# Side-chain swaps in a nanobody against a NIPSNAP family protein

The starting design was a 120-residue nanobody aimed at a NIPSNAP family protein from Micromonosporaceae.

Target sequence: MITCVVHYVIDPAQIEAFERFAREWMRLVAKHGGVHHGYFLPAEGASDRAEALFSFESLAAYERYRTRFGNDPEFVAADQIREDSGCVLRYERTFMRPFLPST

Starting nanobody: QVQLVESGGGLVQPGGSLRLSCAASGFTLSKYWMSWVRQAPGEGFEWVSSILPNGETVDGDSAKGRFTTSRDDAKNTLYLQMSNLQPEDTGVYYCATFSPRGPGDGYDSWGQGTQVTVSS

Computed backbone of the complex, before any changes:
């Protein structure tokens, strides 16, 4: 299992648009075989940082997901929320090996 | 300006070999997650293989045991060595750049593709 960690720099004035984008993105990652662990939004500290985590069985599974990214109109529509609002100023993506609690 | 140019495609018989090249300009290829992706006629895109900045390769099912992705950092060029080609490998092969800081989850840039045809 591999976890994609996305480090966002967001516009705090556009937090509601970022939440709409995030809601759609969580649904769409799940639609395409990922497990989304959620978005983590500013509470105390920097007002412009957010984190998102989602996992696939492997880097190969993530690559198969990416190949379908531009072919799903729902991904295009969800990404349009980000573009129209300017809620994401930049982001960085890091792949990490999860070490999670037992369930 | 980022550019990717694929070459080395052609017609081969089943069991044959080809080496595809992807010449990159406008960026340092070794700093990015680079991918080979193919499209058969009337089909969607299929991921073939990738190489990470650290040199590690990740292979799709179609590539296992037959295809090898590599790069030459001095020439800023990505390669796909294909062997034991079968008719099912027929399609247009693209290289794509894969930035950790690119927008969304899609590929940032694509080449124009090179045709591979495997036929008796």

Numbering runs sequentially along each chain, not by an antibody scheme. All structures and outcomes came from computing and comparing predicted complexes, and none was measured.

The binder's Trp33, Ser35, Trp47, Ser50 and Val58 met a target helix carrying Leu59, Ala60 and Glu63. Its CDR3 loop ran along the target strand from Tyr91 to Arg93 and reached the helical residues Trp25, Tyr62, Tyr65 and Arg66. Below, swapped residues are the binder's, and the partners they touch are the target's.

## Serine 35 to leucine, glycine 102 to serine

Ser35 in CDR1 hydrogen-bonded to Glu63, and the backbone of Gly102 in CDR3 to Tyr91. Predicted affinity after these swaps was reduced. No reliable pose emerged. Leucine cannot donate a side-chain hydrogen bond to Glu63, a plausible cost, though the swaps were not separated.

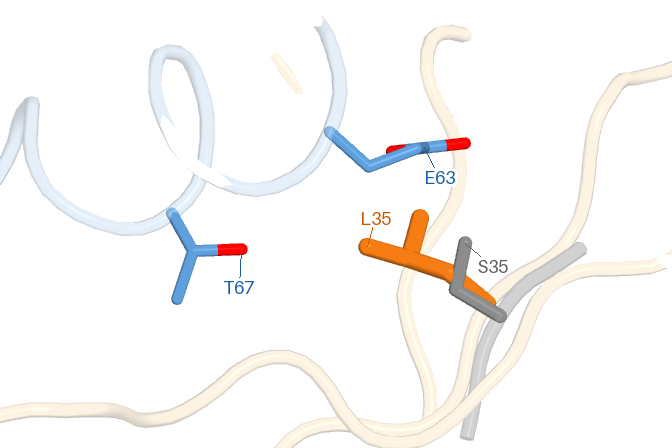
Serine 35 to leucine near Glu63 and Thr67, with the old side chain gray, the new one orange and target residues blue. Throughout, dashed lines are the polar contacts of just the one model drawn; the discussion ignores those that don't recur across predictions.

## Phenylalanine 98 to glutamine, proline 100 to tyrosine

In CDR3, Phe98 lay against Tyr62 and Arg66, while Pro100 paired backbone to backbone with Arg93. With these swaps installed, the nanobody was predicted to be a superior binder, and both were carried forward. Gln98 hydrogen-bonded to Tyr91 and Arg93, Tyr100 held no consistent contact, and the binder's Pro103 lost its bond to Tyr91. Glutamine's amide may suit the strand's polar groups, but either swap could have supplied the gain.

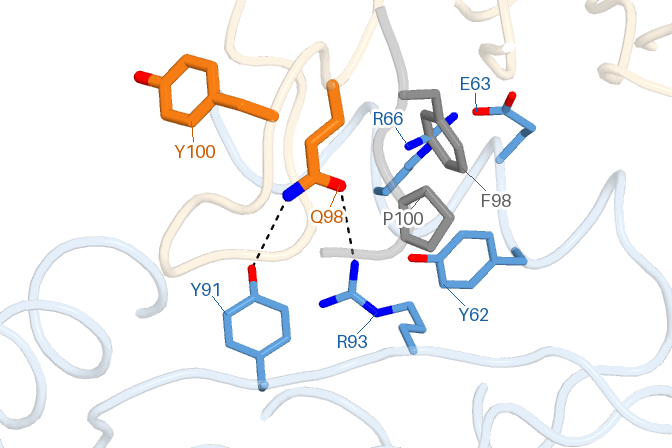
Phenylalanine 98 to glutamine and proline 100 to tyrosine, with target Tyr62, Glu63, Arg66, Tyr91 and Arg93.

## Proline 103 to serine, tyrosine 107 to glycine

Pro103 rested on Arg82. Tyr107, also in CDR3, bonded to Glu63 and Thr67 and lay against Arg66. The model said these swaps weakened the interface. The pose shifted, leaving Ser103 without a stable partner and Gly107 grazing Tyr91. The binder's Asp108 gained a salt bridge to Arg66, but Gln98 lost both hydrogen bonds. Removing two rings may have loosened the loop.

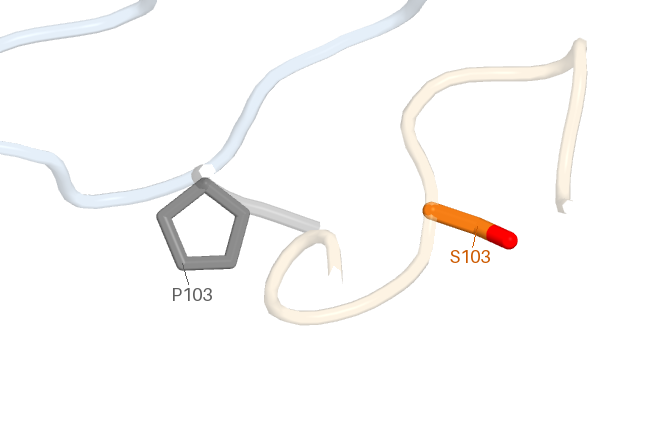
Proline 103 to serine, with the old binder laid onto the new pose and no target residue near enough to draw.

## Glycine 102 to histidine, tyrosine 107 to asparagine

Gly102 bonded through its backbone to Tyr91, and Tyr107 engaged Glu63, Arg66 and Thr67. With these swaps, predicted affinity fell sharply. The complex could not be placed with confidence. Asparagine probably lacks tyrosine's reach, and histidine may have crowded the loop.

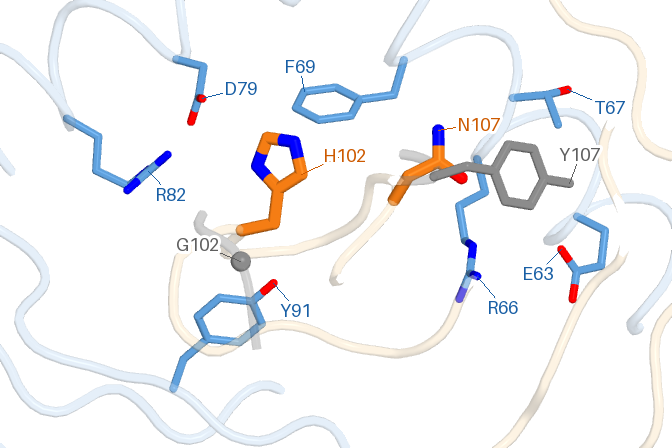
Tyrosine 107 to asparagine and glycine 102 to histidine, with target residues including Glu63, Arg66, Thr67 and Tyr91.

## Serine 35 to lysine

Ser35 offered its hydroxyl to Glu63. Computed affinity after this swap was reduced, and the pose was uncertain. Lysine complements glutamate in charge, so the result suggests that a long side chain does not fit here.

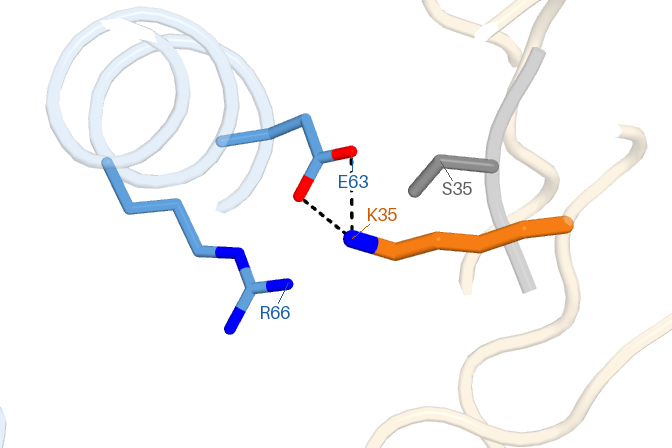
Serine 35 to lysine, with target Glu63 and Arg66.

## Glycine 102 to phenylalanine, aspartate 105 to tyrosine

Gly102 bonded to Tyr91. Asp105 in CDR3 hydrogen-bonded to Trp25 and Tyr65, touched Phe69 and formed a salt bridge with Arg93. With these swaps installed, the design was expected to be an inferior binder. It found no dependable pose. Losing a carboxylate among so many donors was a likely cost, though bulk at 102 may have contributed.

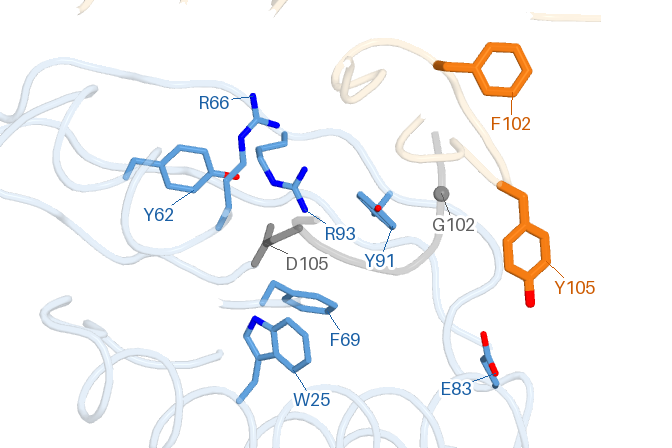
Aspartate 105 to tyrosine and glycine 102 to phenylalanine, laid onto the earlier pose, with target residues including Trp25, Tyr91 and Arg93.

## Aspartate 105 to glycine, tyrosine 107 to asparagine

Asp105 linked Trp25, Tyr65 and Arg93, while Tyr107 held the helix at Glu63, Arg66 and Thr67. The model said these swaps weakened the interface, and it settled on no clear pose. Stripping one polar side chain and shortening the other probably left CDR3 poorly anchored.

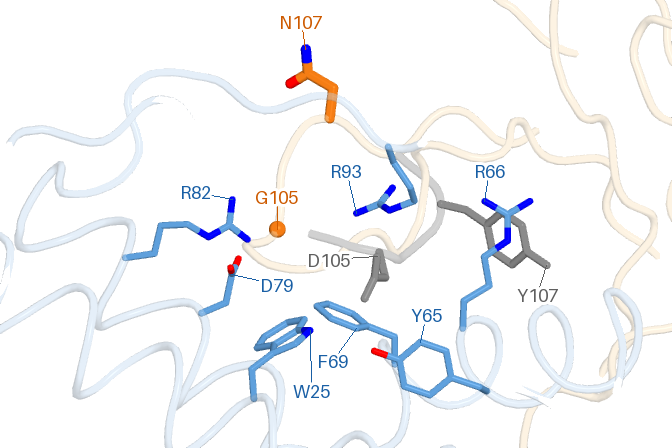
Aspartate 105 to glycine and tyrosine 107 to asparagine, laid onto the earlier pose, with target residues including Trp25, Tyr65, Arg66 and Arg93.

## Leucine 52 to methionine, glycine 106 to tyrosine

Leu52 in CDR2 only brushed Leu59, and Gly106 in CDR3 grazed Arg66 and Phe69. With these swaps, predicted affinity fell and the pose became unreliable. Such light contacts explain little, though tyrosine may have needed more room than glycine's position offered.

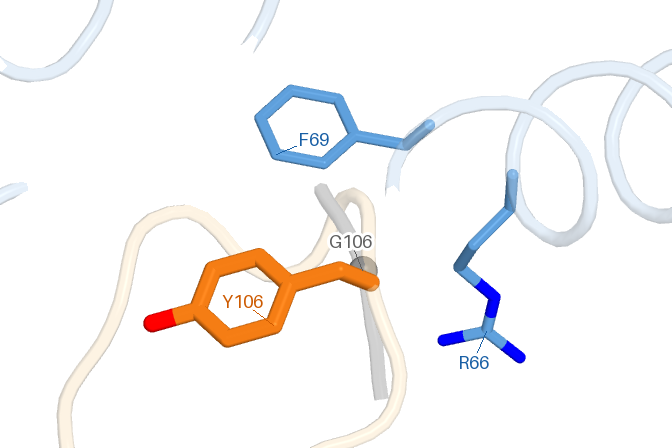
Glycine 106 to tyrosine, with target Arg66 and Phe69.

## Serine 50 to tryptophan, glycine 104 to leucine

Ser50 in CDR2 hydrogen-bonded to Glu63, and the backbone of Gly104 in CDR3 to Tyr91. Modelled affinity after these swaps was greatly reduced. No convincing pose remained. Both put large side chains at close polar contacts, so either could have obstructed the approach.

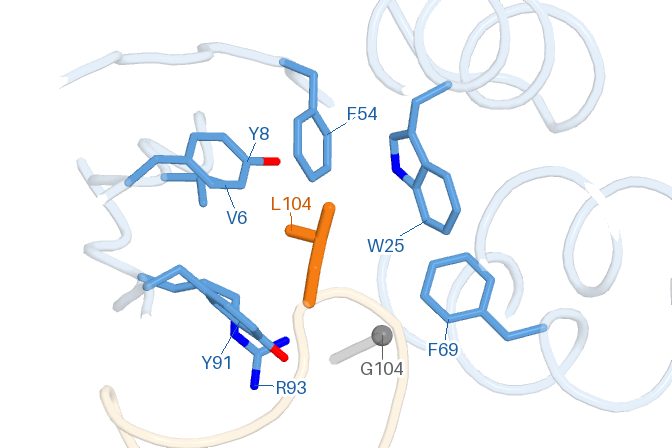
Glycine 104 to leucine, with target residues including Trp25, Phe69, Tyr91 and Arg93.

## Aspartate 59 to leucine, glycine 102 to aspartate

The binder's Asp59 in CDR2 just reached Ala60, and Gly102 bonded to Tyr91. With these swaps installed, the design was predicted to be a far inferior binder, with no trustworthy pose. Aspartate at 102 might be repelled by the target's Glu92, but the contacts did not establish a cause.

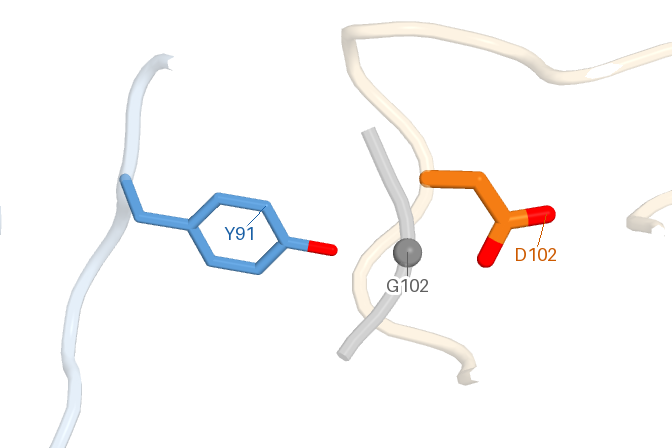
Glycine 102 to aspartate, laid onto the earlier pose, with target Tyr91.

## Serine 35 to methionine

Ser35 was one of Glu63's hydrogen-bond donors. The model said this swap greatly weakened the interface, leaving the pose unresolved. Methionine, like leucine and lysine, is larger than serine and lacks its hydroxyl, so the position appears to need a small donor.

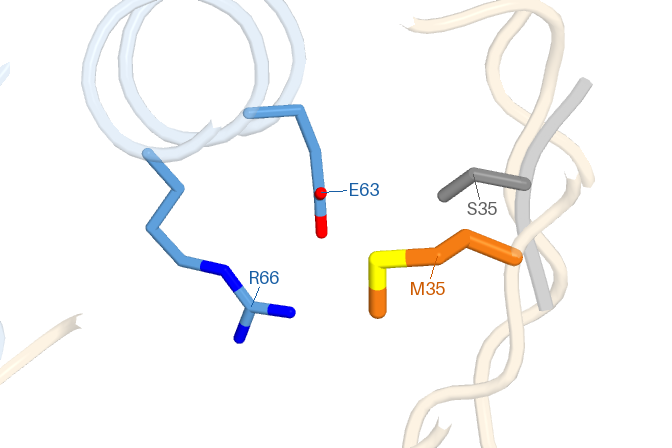
Serine 35 to methionine, with target Glu63 and Arg66.

## Valine 58 to leucine

Val58 in CDR2 sat against the target's Leu59 and Ala60. With this swap, predicted affinity rose, and leucine joined the best design so far. Leu58 packed only against Leu59, while the binder's Pro103 regained its backbone bond to Tyr91. The longer hydrophobic side chain may have seated the nanobody better against the helix.

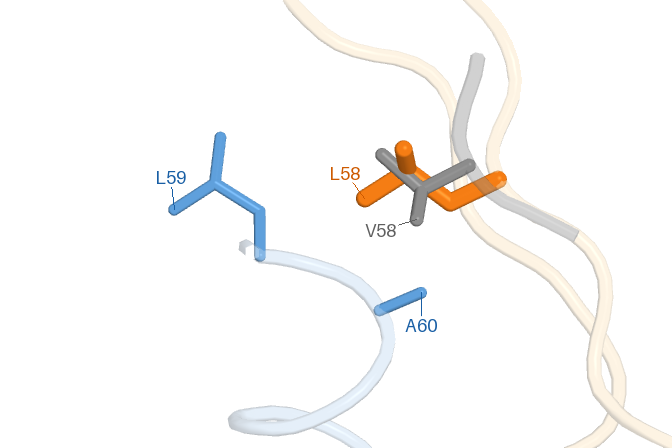
Valine 58 to leucine, with target Leu59 and Ala60.

## Glycine 104 to phenylalanine, tyrosine 107 to glutamate

Gly104 now made backbone bonds to Tyr91 and Arg93, while Tyr107 bonded to Glu63 and leaned on Arg66. Predicted affinity after these swaps was reduced. Neither new residue kept a lasting contact, and the binder lost the bonds from Pro103 to Tyr91 and from Asp105 to Trp25 and Tyr65. Phenylalanine may have displaced the loop, and glutamate would put like charge near Glu63.

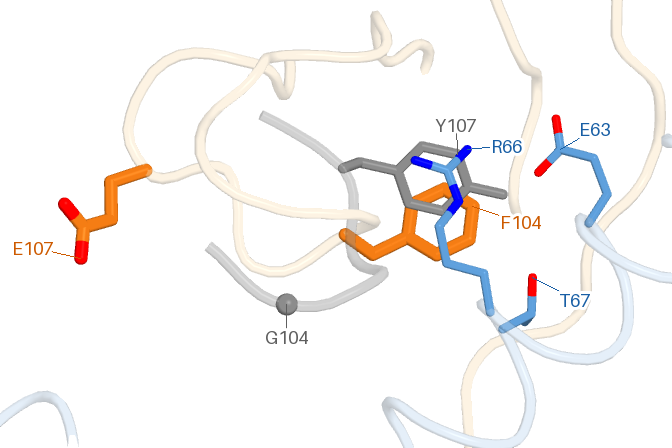
Glycine 104 to phenylalanine and tyrosine 107 to glutamate, with the old binder laid onto the new pose, near target Glu63, Arg66 and Thr67.

## Tryptophan 33 to alanine, glycine 104 to tryptophan

Trp33 in CDR1 covered Leu59, Tyr62 and Phe95 and bonded to Glu63. Gly104 bonded to Tyr91 and Arg93. With these swaps installed, the design was expected to be a far inferior binder. No credible pose was found. Alanine probably left a gap where the indole had spanned helix and strand, and tryptophan may have overfilled position 104.

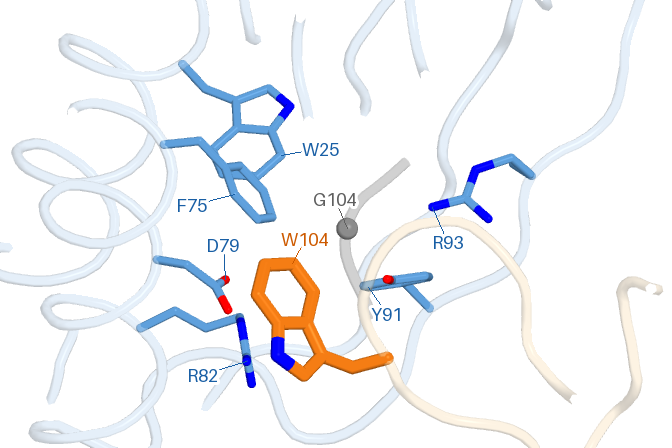
Glycine 104 to tryptophan, laid onto the earlier pose, with target residues including Trp25, Tyr91 and Arg93.

## Arginine 101 to histidine, glycine 102 to serine

Arg101 in CDR3 formed a salt bridge with Glu92, and Gly102 bonded to Tyr91. The model said these swaps greatly strengthened the interface, and both were kept. His101 packed against Glu92, Ser102's backbone bonded to Arg93, and the binder's Trp33 gained contact with Arg66. Backbone bonds were lost from the binder's Pro103 and Gly104 to Tyr91, and from its Phe45 to Asn71.

The loop may have settled more favorably around Arg93, though neither swap can take the credit alone. Since serine was accepted here, its earlier poor showing more likely reflected the accompanying Leu35.

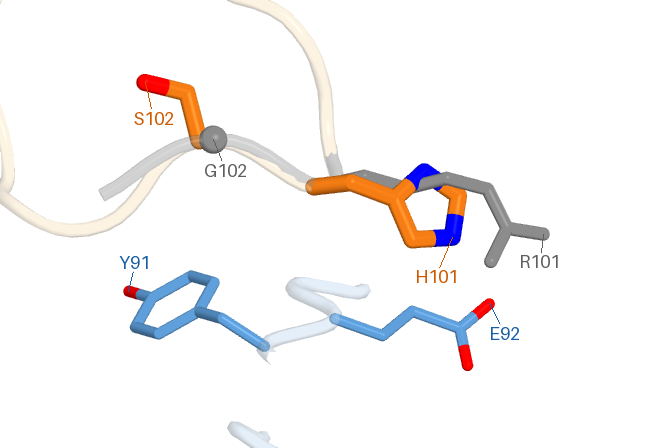
Arginine 101 to histidine and glycine 102 to serine, with target Tyr91 and Glu92.

## Serine 50 to aspartate

Ser50 donated a hydrogen bond to Glu63. With this swap, computed affinity fell steeply and no firm pose survived. Aspartate probably set one carboxylate against another. Together with the tryptophan design, this pointed to a small, neutral donor at 50.

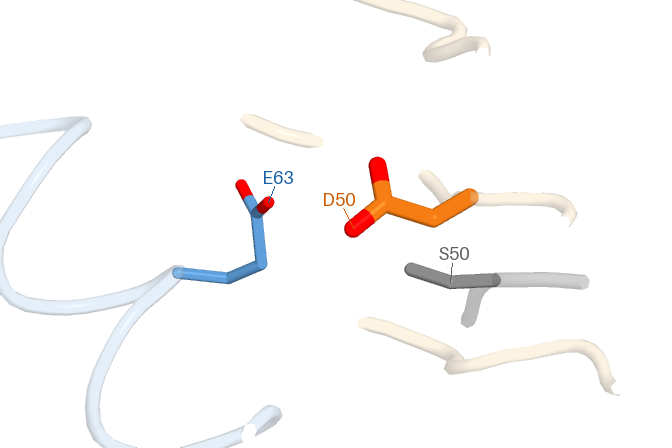
Serine 50 to aspartate, with target Glu63.

## Tyrosine 100 to methionine, proline 103 to isoleucine

By now Tyr100 paired with Arg93's backbone and lay on Phe95, while Pro103 rested on Arg82 and Tyr91. Predicted affinity after these swaps was greatly reduced. Met100 merely skimmed Tyr91 and Glu92, whereas Ile103 kept proline's partners and added Val88. The binder's Ser99 and Ser102 lost their backbone bonds to Arg93. New bonds elsewhere, including Gln98 to Arg66, apparently could not offset this loosening from the strand.

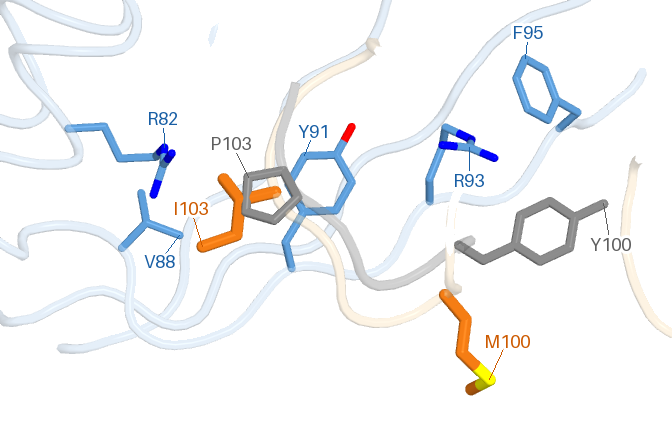
Proline 103 to isoleucine and tyrosine 100 to methionine, with target Arg82, Val88, Tyr91, Arg93 and Phe95.

## Proline 103 to serine, glycine 104 to valine

Pro103 contacted Arg82 and Tyr91, and Gly104's backbone bonded to Arg93. With these swaps installed, the design was predicted to be an inferior binder. Yet those contacts persisted, Ser103 added a hydrogen bond to Arg82, Gln98 bonded to Arg66, and Asp105 regained a salt bridge to Arg93. The contacts did not explain the decline; proline and glycine may simply suit the loop's shape.

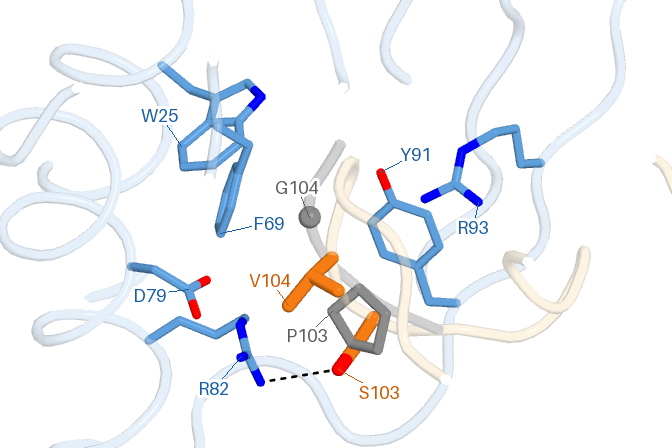
Proline 103 to serine and glycine 104 to valine, with target residues including Arg82, Tyr91 and Arg93.

## Proline 103 to serine, glycine 104 to asparagine

Pro103 again started against Arg82 and Tyr91, with Gly104 bonded to Arg93. The model said these swaps greatly weakened the interface. Asn104 kept the backbone bond, touched Trp25 and bonded to Asp79, but Ser103 hardly reached Tyr91 and Arg93. Despite some new bonds elsewhere, Gln98 lost Arg93, Asp105 lost Phe69 and Trp33 lost Arg66. Alongside Ser103, asparagine fared worse than valine, perhaps because its new partners drew the loop out of position.

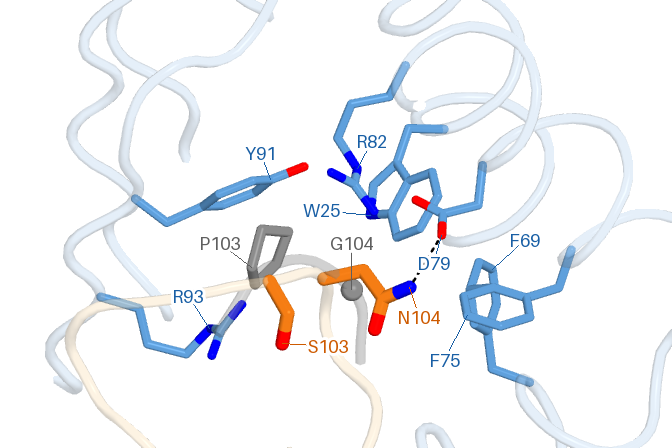
Glycine 104 to asparagine and proline 103 to serine, with target residues including Trp25, Asp79, Tyr91 and Arg93.

## The final design

The best design overall carried valine 58 to leucine, phenylalanine 98 to glutamine, proline 100 to tyrosine, arginine 101 to histidine and glycine 102 to serine. It was predicted to bind far better than the start, with a confidently modelled interface.

Final nanobody: QVQLVESGGGLVQPGGSLRLSCAASGFTLSKYWMSWVRQAPGEGFEWVSSILPNGETLDGDSAKGRFTTSRDDAKNTLYLQMSNLQPEDTGVYYCATQSYHSPGDGYDSWGQGTQVTVSS

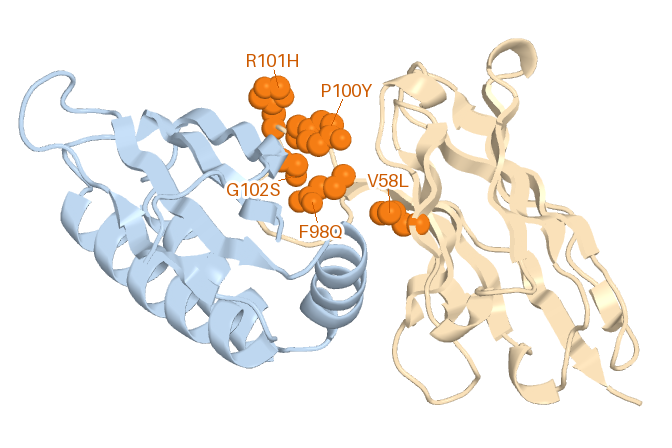
The whole final complex, with the target pale blue, the binder pale orange and side chains that differ from the start as orange spheres.

## What this target wants from a binder

The predictions favored surrounding the target's Glu63 with neutral hydrogen-bond donors: small serines at binder positions 35 and 50, and aromatic Trp33, Trp47 and Tyr107. Leucine at 58 suited the neighboring target Leu59.

Along the strand, they favored a CDR3 that held the target's Arg93 through Gln98 and the backbones of Ser99, Tyr100, Ser102 and Gly104. His101 packed against target Glu92, where a salt bridge was dispensable, and Asp105 supplied an acceptor for target Trp25, Tyr62 and Tyr65.

The clearest things to avoid were longer side chains at 35 and a negative charge at 50. The predictions also disfavored anything larger than serine at 102, and replacing Trp33, Pro103, Gly104, Asp105, Gly106 or Tyr107, although that evidence came entirely from paired swaps.